# Editing a minibinder against a DUF6036 family nucleotidyltransferase

The target was a DUF6036 family nucleotidyltransferase from an unclassified Pelagicoccus.

Target sequence: MTSDILESIQAAFDKEGTRFIVVGGLATIAHGYLRATTDIDIVIDLVPESIERAFAALESIGYKPHLPITAKAFSNPETRHSWATEKNMTVLQFWSEKYPVIAIDLFVEAPFDFRKEWETAYKQSLTTKASPIHFVSLASLIAMKEKAGRPQDLADLEHLRSIQEQIEPK

Starting binder: MSEEERILREARKRGFKRTWKKFLGSEPTEEDLEDVDFDGIFGIEDKFLDLMSPFIDSEEDREYVRSRFRRLFSRPLREMLRRLLQ

Backbone model:
Amino acid sequence: MTSDILESIQAAFDKEGTRFIVVGGLATIAHGYLRATTDIDIVIDLVPESIERAFAALESIGYKPHLPITAKAFSNPETRHSWATEKNMTVLQFWSEKYPVIAIDLFVEAPFDFRKEWETAYKQSLTTKASPIHFVSLASLIAMKEKAGRPQDLADLEHLRSIQEQIEPK
Amino acid sequence: MSEEERILREARKRGFKRTWKKFLGSEPTEEDLEDVDFDGIFGIEDKFLDLMSPFIDSEEDREYVRSRFRRLFSRPLREMLRRLLQ
Repeated sequence: MTSDILESIQAAFDKEGTRFIVVGGLATIAHGYLRATTDIDIVIDLVPESIERAFAALESIGYKPHLPITAKAFSNPETRHSWATEKNMTVLQFWSEKYPVIAIDLFVEAPFDFRKEWETAYKQSLTTKASPIHFVSLASLIAMKEKAGRPQDLADLEHLRSIQEQIEPK
Repeated sequence: MSEEERILREARKRGFKRTWKKFLGSEPTEEDLEDVDFDGIFGIEDKFLDLMSPFIDSEEDREYVRSRFRRLFSRPLREMLRRLLQ
């Protein structure tokens, strides 16, 4: 179910000509720590054209935001910053009647330089017929979880740091 | 306060926090919770809508948010309370 939705997202973003990077629990799984997760956490290039295309892509697969925020409103960086600082808003969550258990969380502010991260992303092909899914790099994933510091993040960090030690030079 | 009323209050508060997190991705602060009356059955929805006012530009937006709040808060809360009070 989650992989089917991820393929649908990738196909919709391909059709709109825009990009996303998977972060959070699914990225943790992609790097080798298997645990339950239900939400699909994504980061996009937060420029107006990419935002408009991302909203269109999500709508095309039946996903709508909980808050009545338009792509135009979301495109204003000062507005996004005020949401993040004044309401501690971290994501705009999209919901679906078709897949009511699985939400798509769109980060309100960039946790990394999107274009730079795109080049270092961990890629995984779910099928031979679709573009690879881009997952946040292990280093950036660790940094994001260190900053967030929630109980699940701390639990994930223990495993992710162990994985990092196995594959990175000293 | 009776044991049942305390159980209901805590269930409402927990459901409110869960619903808040679905809308904003974060936990509500103590300030966000300060004026919410979790002991009553009235006003929780309207207080949530007031707290979401930065995202609401029209009555249509307000009703959209109200509808989403009802689906995320009211249904799961009724199910949670049914299990707790059996």

Every structure and every effect on binding described here was predicted by computer, and none was measured.

## The hydrophobic patch and the binder's loops

The first mutant changed the binder's Phe55 to Val. In the starting design, this ring on helix 3 lay against the target's Leu67, Ile69, Trp83, Lys87 and Met89. The calculation strongly disfavored the edit, so the starting design remained the reference, the best design so far and the basis for the next mutant. With valine, the binder could not be placed reliably on the target. A small, branched side chain probably could not span such a broad, mostly hydrophobic patch.

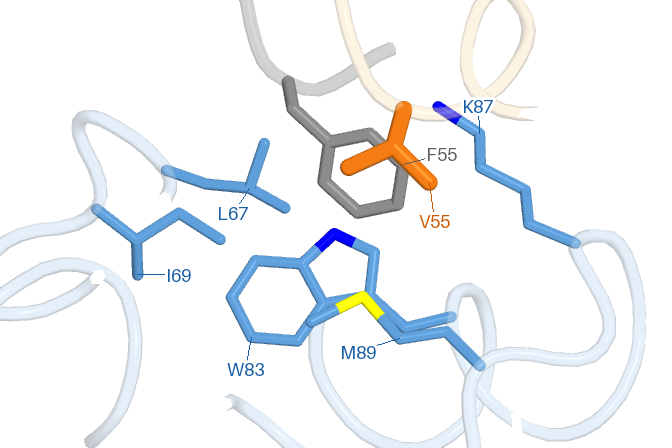
Phe55 to Val, with the old side chain in gray, the new one in orange, and the target's Leu67, Ile69, Trp83, Lys87 and Met89 in blue. Here and below, any dashes link polar atoms that lie close in one sampled model; the text follows the consensus of the predictions, so the two can differ.

Next came Val36 to Ile, at a binder loop position with no steady hold on the target. This mutant ranked far lower than the reference. Isoleucine made no lasting contact either, and elsewhere the binder's Arg68 stopped packing against the target's His66. The extra carbon may have shifted the loop, but the contacts do not explain so large a drop.

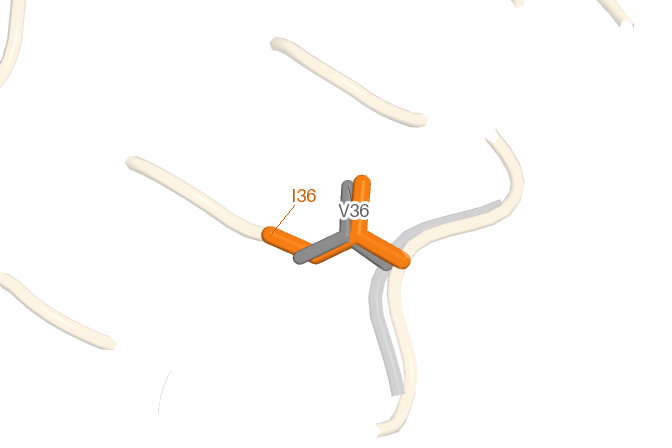
Val36 to Ile, with no target residue near enough to be shown.

In another loop, the binder's Ser26 rested on the target's Asn88 and hydrogen-bonded to its backbone. Changing Ser26 to Arg was disfavored by the calculation. Arginine kept both interactions and even added a hydrogen bond to the backbone of the target's Lys87. The cost of ordering a long side chain, or of bringing positive charge near that lysine, may have outweighed the new bond.

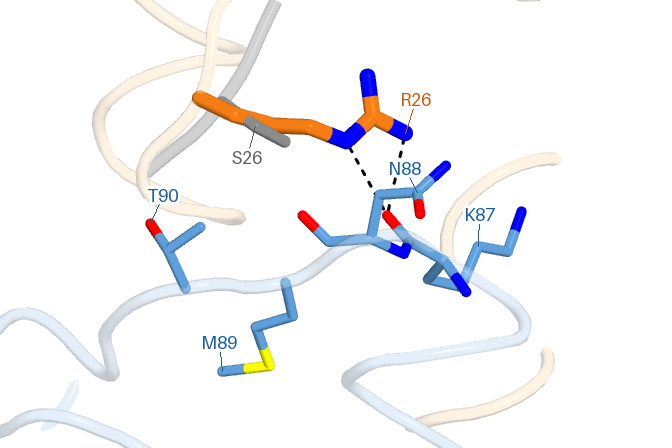
Ser26 to Arg beside the target's Lys87, Asn88, Met89 and Thr90.

## Around the target's Lys87 and His66

Leu51 to Asp altered a residue on binder helix 3 whose backbone formed a hydrogen bond with the target's Lys87. The mutant ranked much lower, and no dependable model of the complex emerged. Aspartate has the same backbone atoms to offer, so the cause was probably indirect: leucine may have helped pack the helix in a way that a short, charged side chain could not.

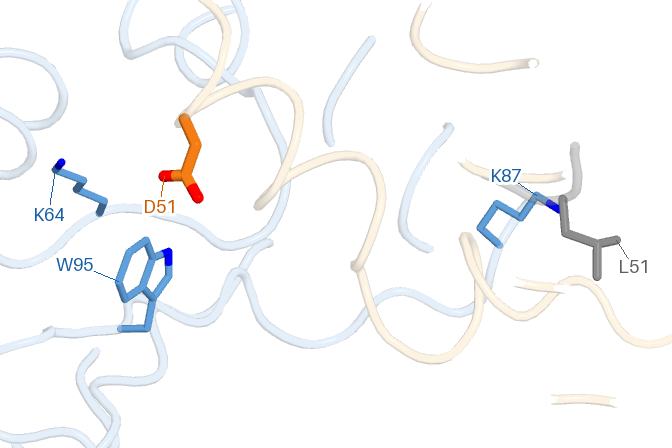
Leu51 to Asp, overlaid on the reference pose, with the target's Lys64, Lys87 and Trp95.

On binder helix 2, Asp32 to Arg reversed the charge of a residue that had no consistent partner on the target. The calculation disfavored it heavily and left the binder's placement uncertain. Position 32 lay near the target's Lys87, which makes repulsion between two positive side chains a plausible cause.

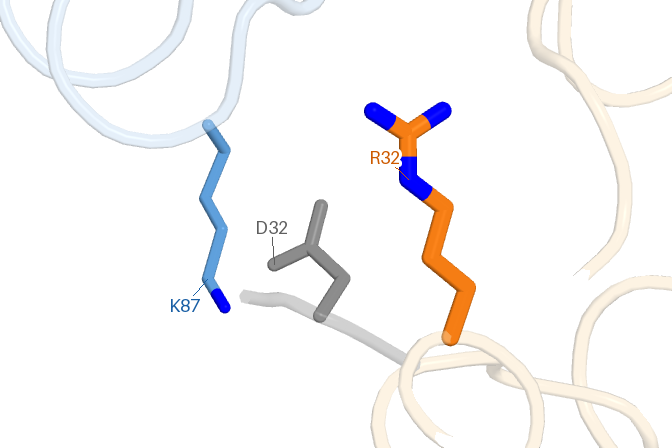
Asp32 to Arg, overlaid on the reference pose, near the target's Lys87.

The following edit was Arg68 to His, on binder helix 4. The arginine hydrogen-bonded to the target's His66 and lay against both that ring and Trp95. This mutant fell far down the ranking and had no convincing bound arrangement. Histidine can also form hydrogen bonds, but its short, stiff side chain probably lacked the reach and flexibility needed here.

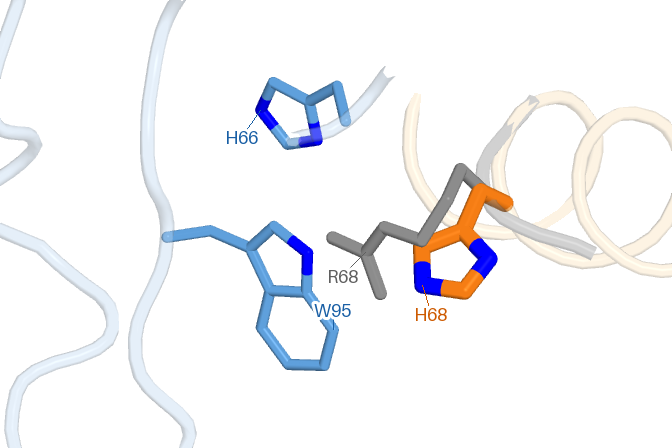
Arg68 to His, superimposed on the reference pose, with the target's His66 and Trp95.

From helix 1, the binder's Phe23 pressed on the target's His66 and Leu67. Changing Phe23 to His produced a much lower rank. The prediction no longer settled on a binding position, possibly because a smaller, polar ring was a poor partner for the hydrocarbon side chain of Leu67.

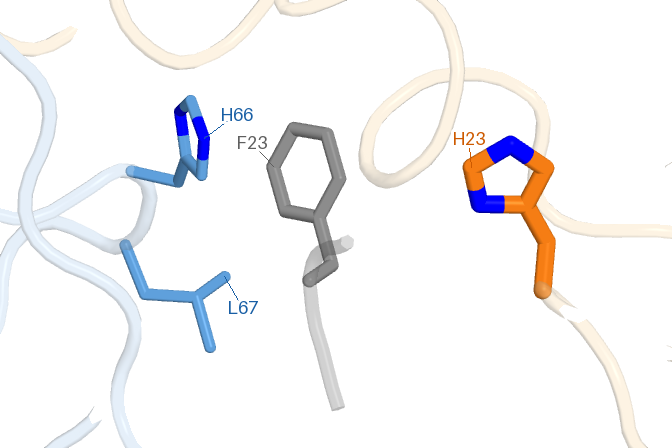
Phe23 to His, superimposed on the reference pose, with the target's His66 and Leu67.

## The surface around the target's Met89

One mutant combined Leu24 to Val, Phe55 to Tyr and Leu72 to Val. The binder's Leu24, on helix 1, touched the target's Met89 and shared a backbone-to-backbone hydrogen bond with its Thr90. Binder Phe55 covered the hydrophobic patch, while Leu72 on helix 4 met the target's His66. The combination was strongly disfavored and yielded no trustworthy complex. Two shortened side chains may have left gaps, and the tyrosine hydroxyl may have been hard to bury, but these effects could not be separated.

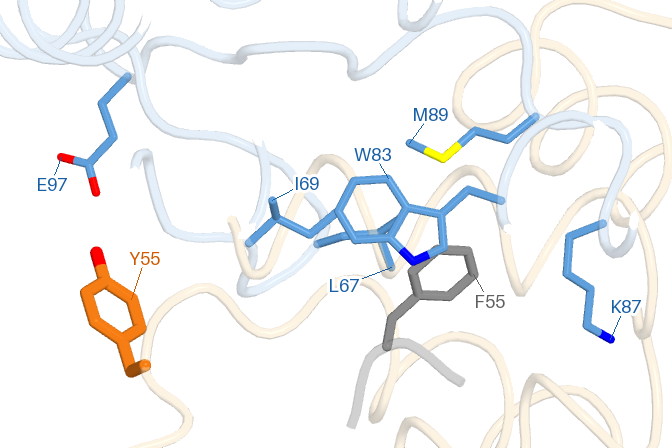
Phe55 to Tyr, placed on the reference pose, among the target's Leu67, Ile69, Trp83, Lys87, Met89 and Glu97.

Another brought together Leu51 to Trp, Phe55 to Arg and Leu72 to Phe. These binder residues had supplied, respectively, a backbone hydrogen bond to the target's Lys87, the ring on its hydrophobic patch and a contact with its His66. The mutant ranked far below the reference, and its docking was unresolved. A positive charge on a greasy surface beside a lysine is a likely culprit, although either new aromatic ring could also have caused crowding.

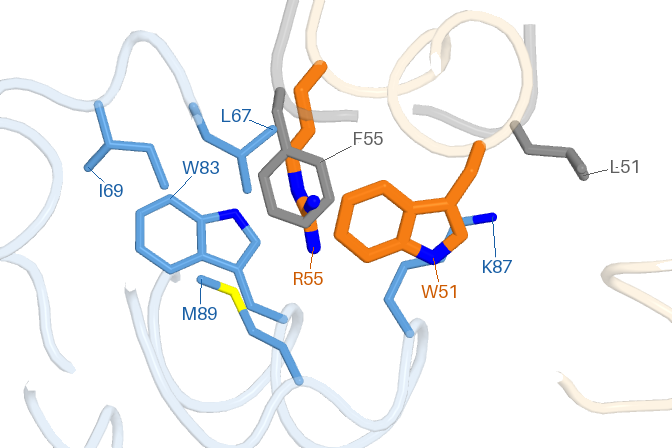
Phe55 to Arg and Leu51 to Trp, placed on the reference pose, with the target's Leu67, Ile69, Trp83, Lys87 and Met89.

Glu4 to Leu, Leu24 to Met and Asp61 to Ser were then made together. Glu4, on binder helix 1, had no regular target contact, Leu24 engaged the target's Met89 and Thr90, and Asp61 on helix 4 leaned on the target's Pro68. The calculation disfavored this set by a wide margin. Met24 kept the leucine's contacts and also reached the target's Lys87, and Ser61 still touched Pro68. However, the binder's Leu51 and Phe55 both lost their contacts with Lys87, and its Arg68 no longer packed on the target's His66. Methionine may have drawn Lys87 away from its other partners, though it was never tested alone.

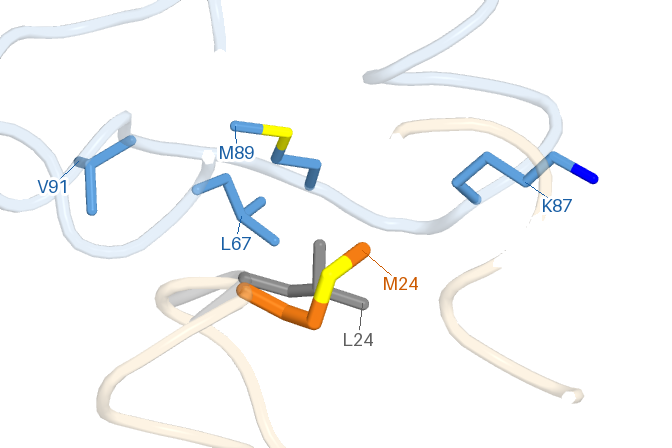
Leu24 to Met beside the target's Leu67, Lys87, Met89 and Val91.

## The rim of the interface

Asp32 to Glu lengthened a binder side chain that had no steady target contact, while keeping its charge. The mutant ranked higher and became the new reference. Glu32 formed a salt bridge with the target's Lys87, and the binder's Lys21 now sat close to the target's Arg150, a like charge. One more methylene group apparently let the carboxylate reach Lys87. That reading also fits the earlier arginine, which offered length with the opposite charge.

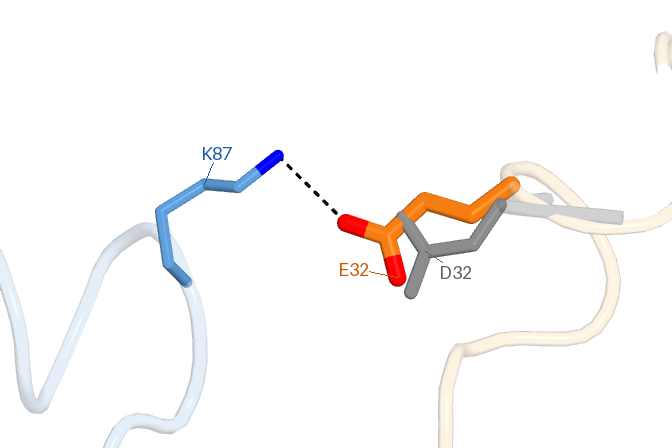
Asp32 to Glu next to the target's Lys87.

With Glu32 in place, the next mutant carried Gly15 to Ala, Lys22 to Arg and Phe42 to Glu. Lys22, on binder helix 1, only grazed the target's His66 and Gln93. Neither Gly15 in the same helix nor Phe42 in a binder loop had a persistent target partner. The calculation favored this mutant, and all three edits passed into the reference. Arg22 lay against Gln93 and hydrogen-bonded to it, while Ala15 and Glu42 stayed out of the interface. The new bond may have helped, but so might alanine's greater tendency to form helices or the added negative charge.

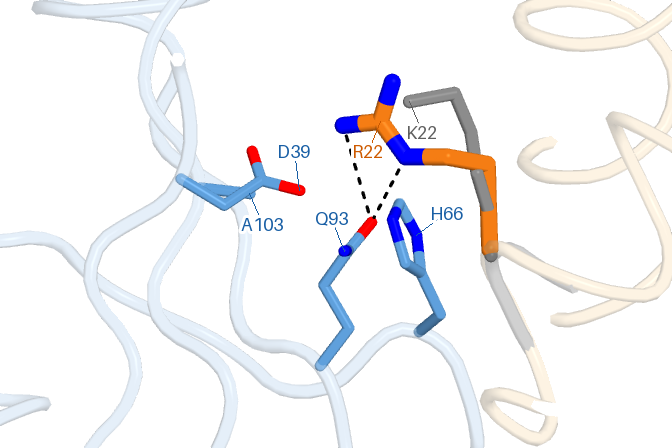
Lys22 to Arg with the target's Asp39, His66, Gln93 and Ala103.

Glu32 to Pro, Asp61 to Thr and Tyr64 to His followed as a group. The binder's Glu32 held the salt bridge, and its Asp61 touched the target's Pro68. Tyr64, on binder helix 4, also rested on Pro68 and hydrogen-bonded to the target's Trp95 and Pro65 backbone. Together the edits ranked far lower, with no reliable bound structure. Proline removed the charge and may have distorted helix 2, while histidine was probably too short to replace tyrosine's hydrogen bonds. Each edit's share of the loss is unknown.

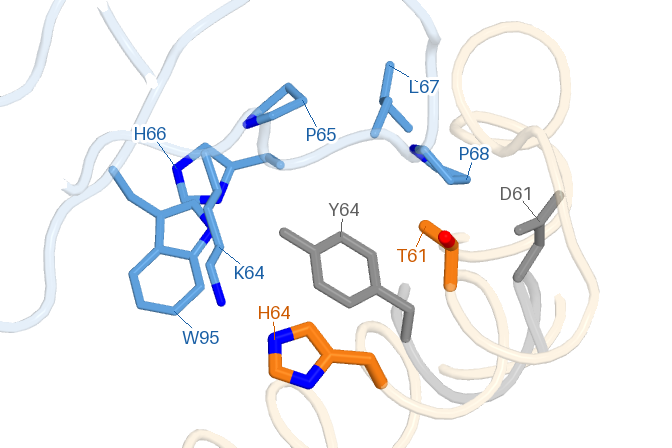
Tyr64 to His and Asp61 to Thr, overlaid on the reference pose, with the target's Pro65, His66, Pro68 and Trp95.

Arg22 to Gln replaced the binder residue that packed on and hydrogen-bonded to the target's Gln93. The mutant ranked about level with the reference, which kept its arginine. Gln22 only brushed the target's His66 and Gln93, much as lysine had. The Gln93 contact therefore seemed to be worth little, and the earlier gain may have owed more to Ala15, Glu42 or the removal of lysine.

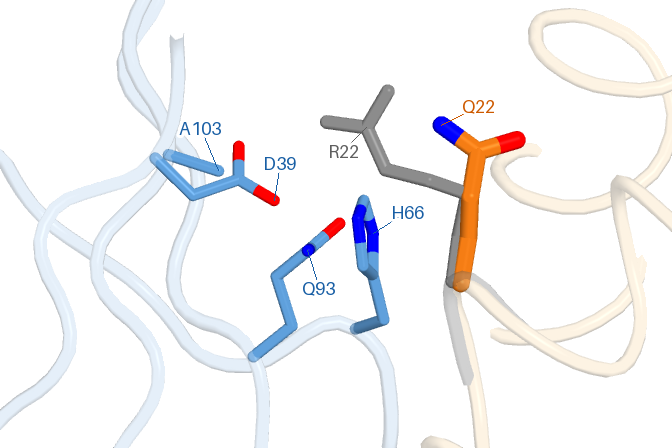
Arg22 to Gln with the target's Asp39, His66, Gln93 and Ala103.

## Along binder helices 1 and 4

Leu24 to Ala trimmed the binder residue that sat against the target's Met89 and bonded through its backbone to Thr90. This edit was strongly disfavored by the calculation. Alanine still touched Met89 and made backbone hydrogen bonds with the target's Thr90 and Val91, so the contacts alone hardly account for the result. A methyl group probably buried much less hydrophobic surface than leucine had.

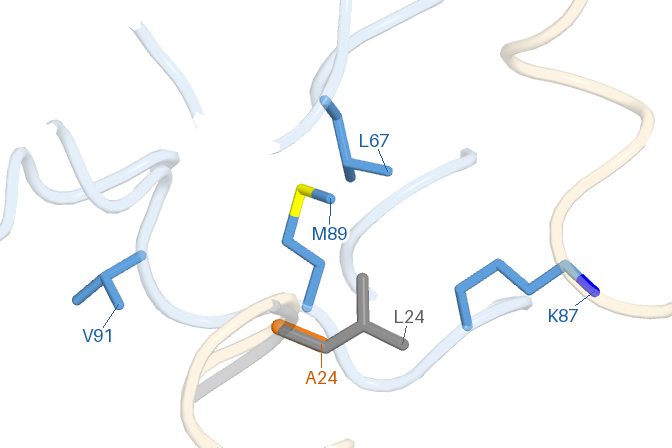
Leu24 to Ala beside the target's Leu67, Lys87, Met89 and Val91.

On binder helix 4, Pro76 to Asp changed a residue with no sustained target contact. It ranked higher and was carried forward into the reference. Asp76 did not engage the target either, and the binder's Arg22 lost both its interactions with the target's Gln93, again suggesting that they were dispensable. The contacts do not explain the gain. Replacing proline may have eased the helix, or the negative charge may have suited the arginine-rich stretch around it.

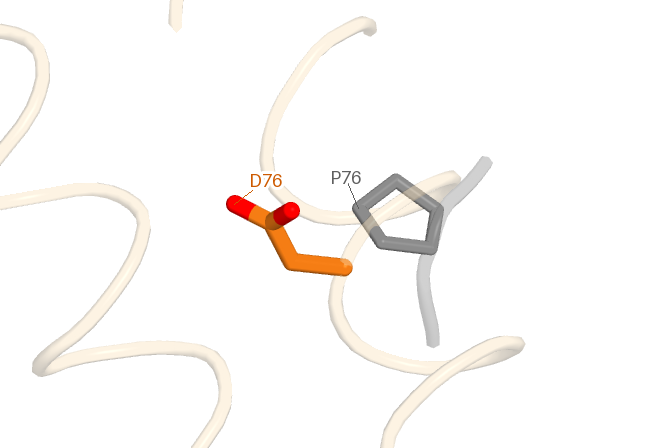
Pro76 to Asp, with no target residue close enough to appear.

Phe23 to Gln exchanged the binder's ring on the target's His66 and Leu67 for a polar amide. The calculation placed this mutant far lower. Gln23 kept the contact with His66 but lost Leu67, while the binder's Pro54 came to rest on the target's Lys87. As with histidine at this position, the likely problem was too little nonpolar surface facing Leu67.

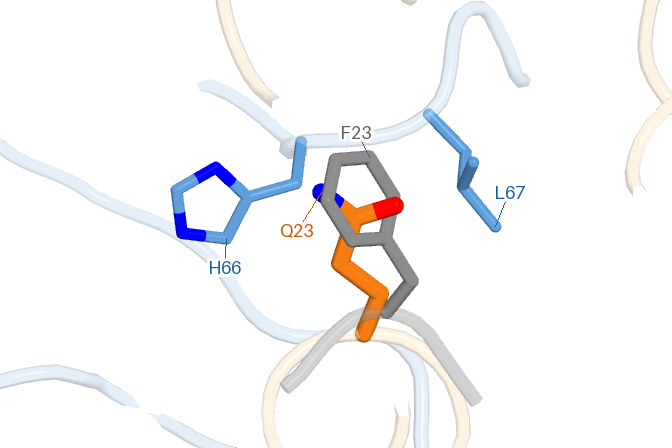
Phe23 to Gln facing the target's His66 and Leu67.

A further mutant joined Phe23 to Ile, Leu24 to Val and Arg68 to Gln. On the target, Phe23 had contacted His66 and Leu67, Leu24 had engaged Met89 and Thr90, and Arg68 had met His66 and Trp95. The mutant ranked lower, though the drop was smaller than for Phe23 to Gln.

Ile23 preserved both of the ring's contacts, whereas Val24 merely skimmed the target. Gln68 packed against and hydrogen-bonded to both His66 and Trp95. Elsewhere in the binder, Gly25 gained a backbone-to-backbone bond with the target's Thr90, Ser26 moved its hydrogen bond from the backbone of the target's Asn88 to that of Lys87, and Arg71 reached the target's Trp95. Nonpolar isoleucine and flexible glutamine may have been passable substitutes while valine was too short, but none of the three was tested separately.

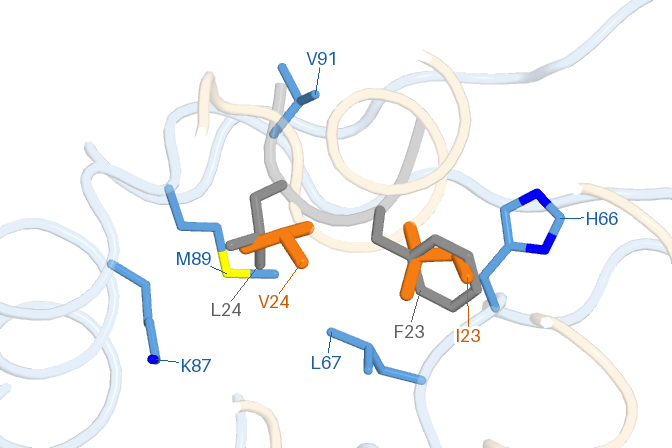
Leu24 to Val and Phe23 to Ile with the target's His66, Leu67, Lys87, Met89 and Val91.

## The whole interface

The best design overall was the Pro76 to Asp mutant, which also carried Asp32 to Glu, Gly15 to Ala, Lys22 to Arg and Phe42 to Glu. It ranked far higher than the starting design, and its interface was predicted with confidence.

Final binder: MSEEERILREARKRAFKRTWKRFLGSEPTEEELEDVDFDGIEGIEDKFLDLMSPFIDSEEDREYVRSRFRRLFSRDLREMLRRLLQ

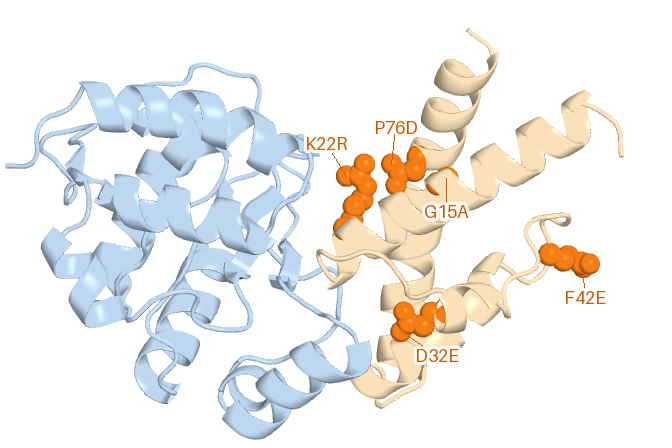
The final complex, with the target in pale blue, the binder in pale orange and the side chains that differ from the start as orange spheres.

Against this target, the predictions favored sizeable nonpolar side chains at the center of the binder's interface: Phe23 against the target's His66 and Leu67, Leu24 against its Met89, and Phe55 across the patch around its Ile69 and Trp83. Every mutant that made these smaller or more polar ranked lower. Leucine was also preferred at binder position 51, although its contact ran through the backbone.

Around that center, the calculations favored an acid at binder position 32 long enough to reach the target's Lys87, serine over arginine at 26, and a long, flexible hydrogen-bond donor at 68 for the target's His66 and Trp95. The binder's Asp61, Tyr64, Val65 and Leu72 completed the face against the target's His66 and Pro68, though none was tested alone.

The predictions argued against adding positive charge near the target's Lys87, and against counting an extra hydrogen bond at the rim as a sure gain. Positions outside the interface could move the ranking in either direction. The favored designs all kept the hydrophobic center intact and paired Lys87 with a glutamate.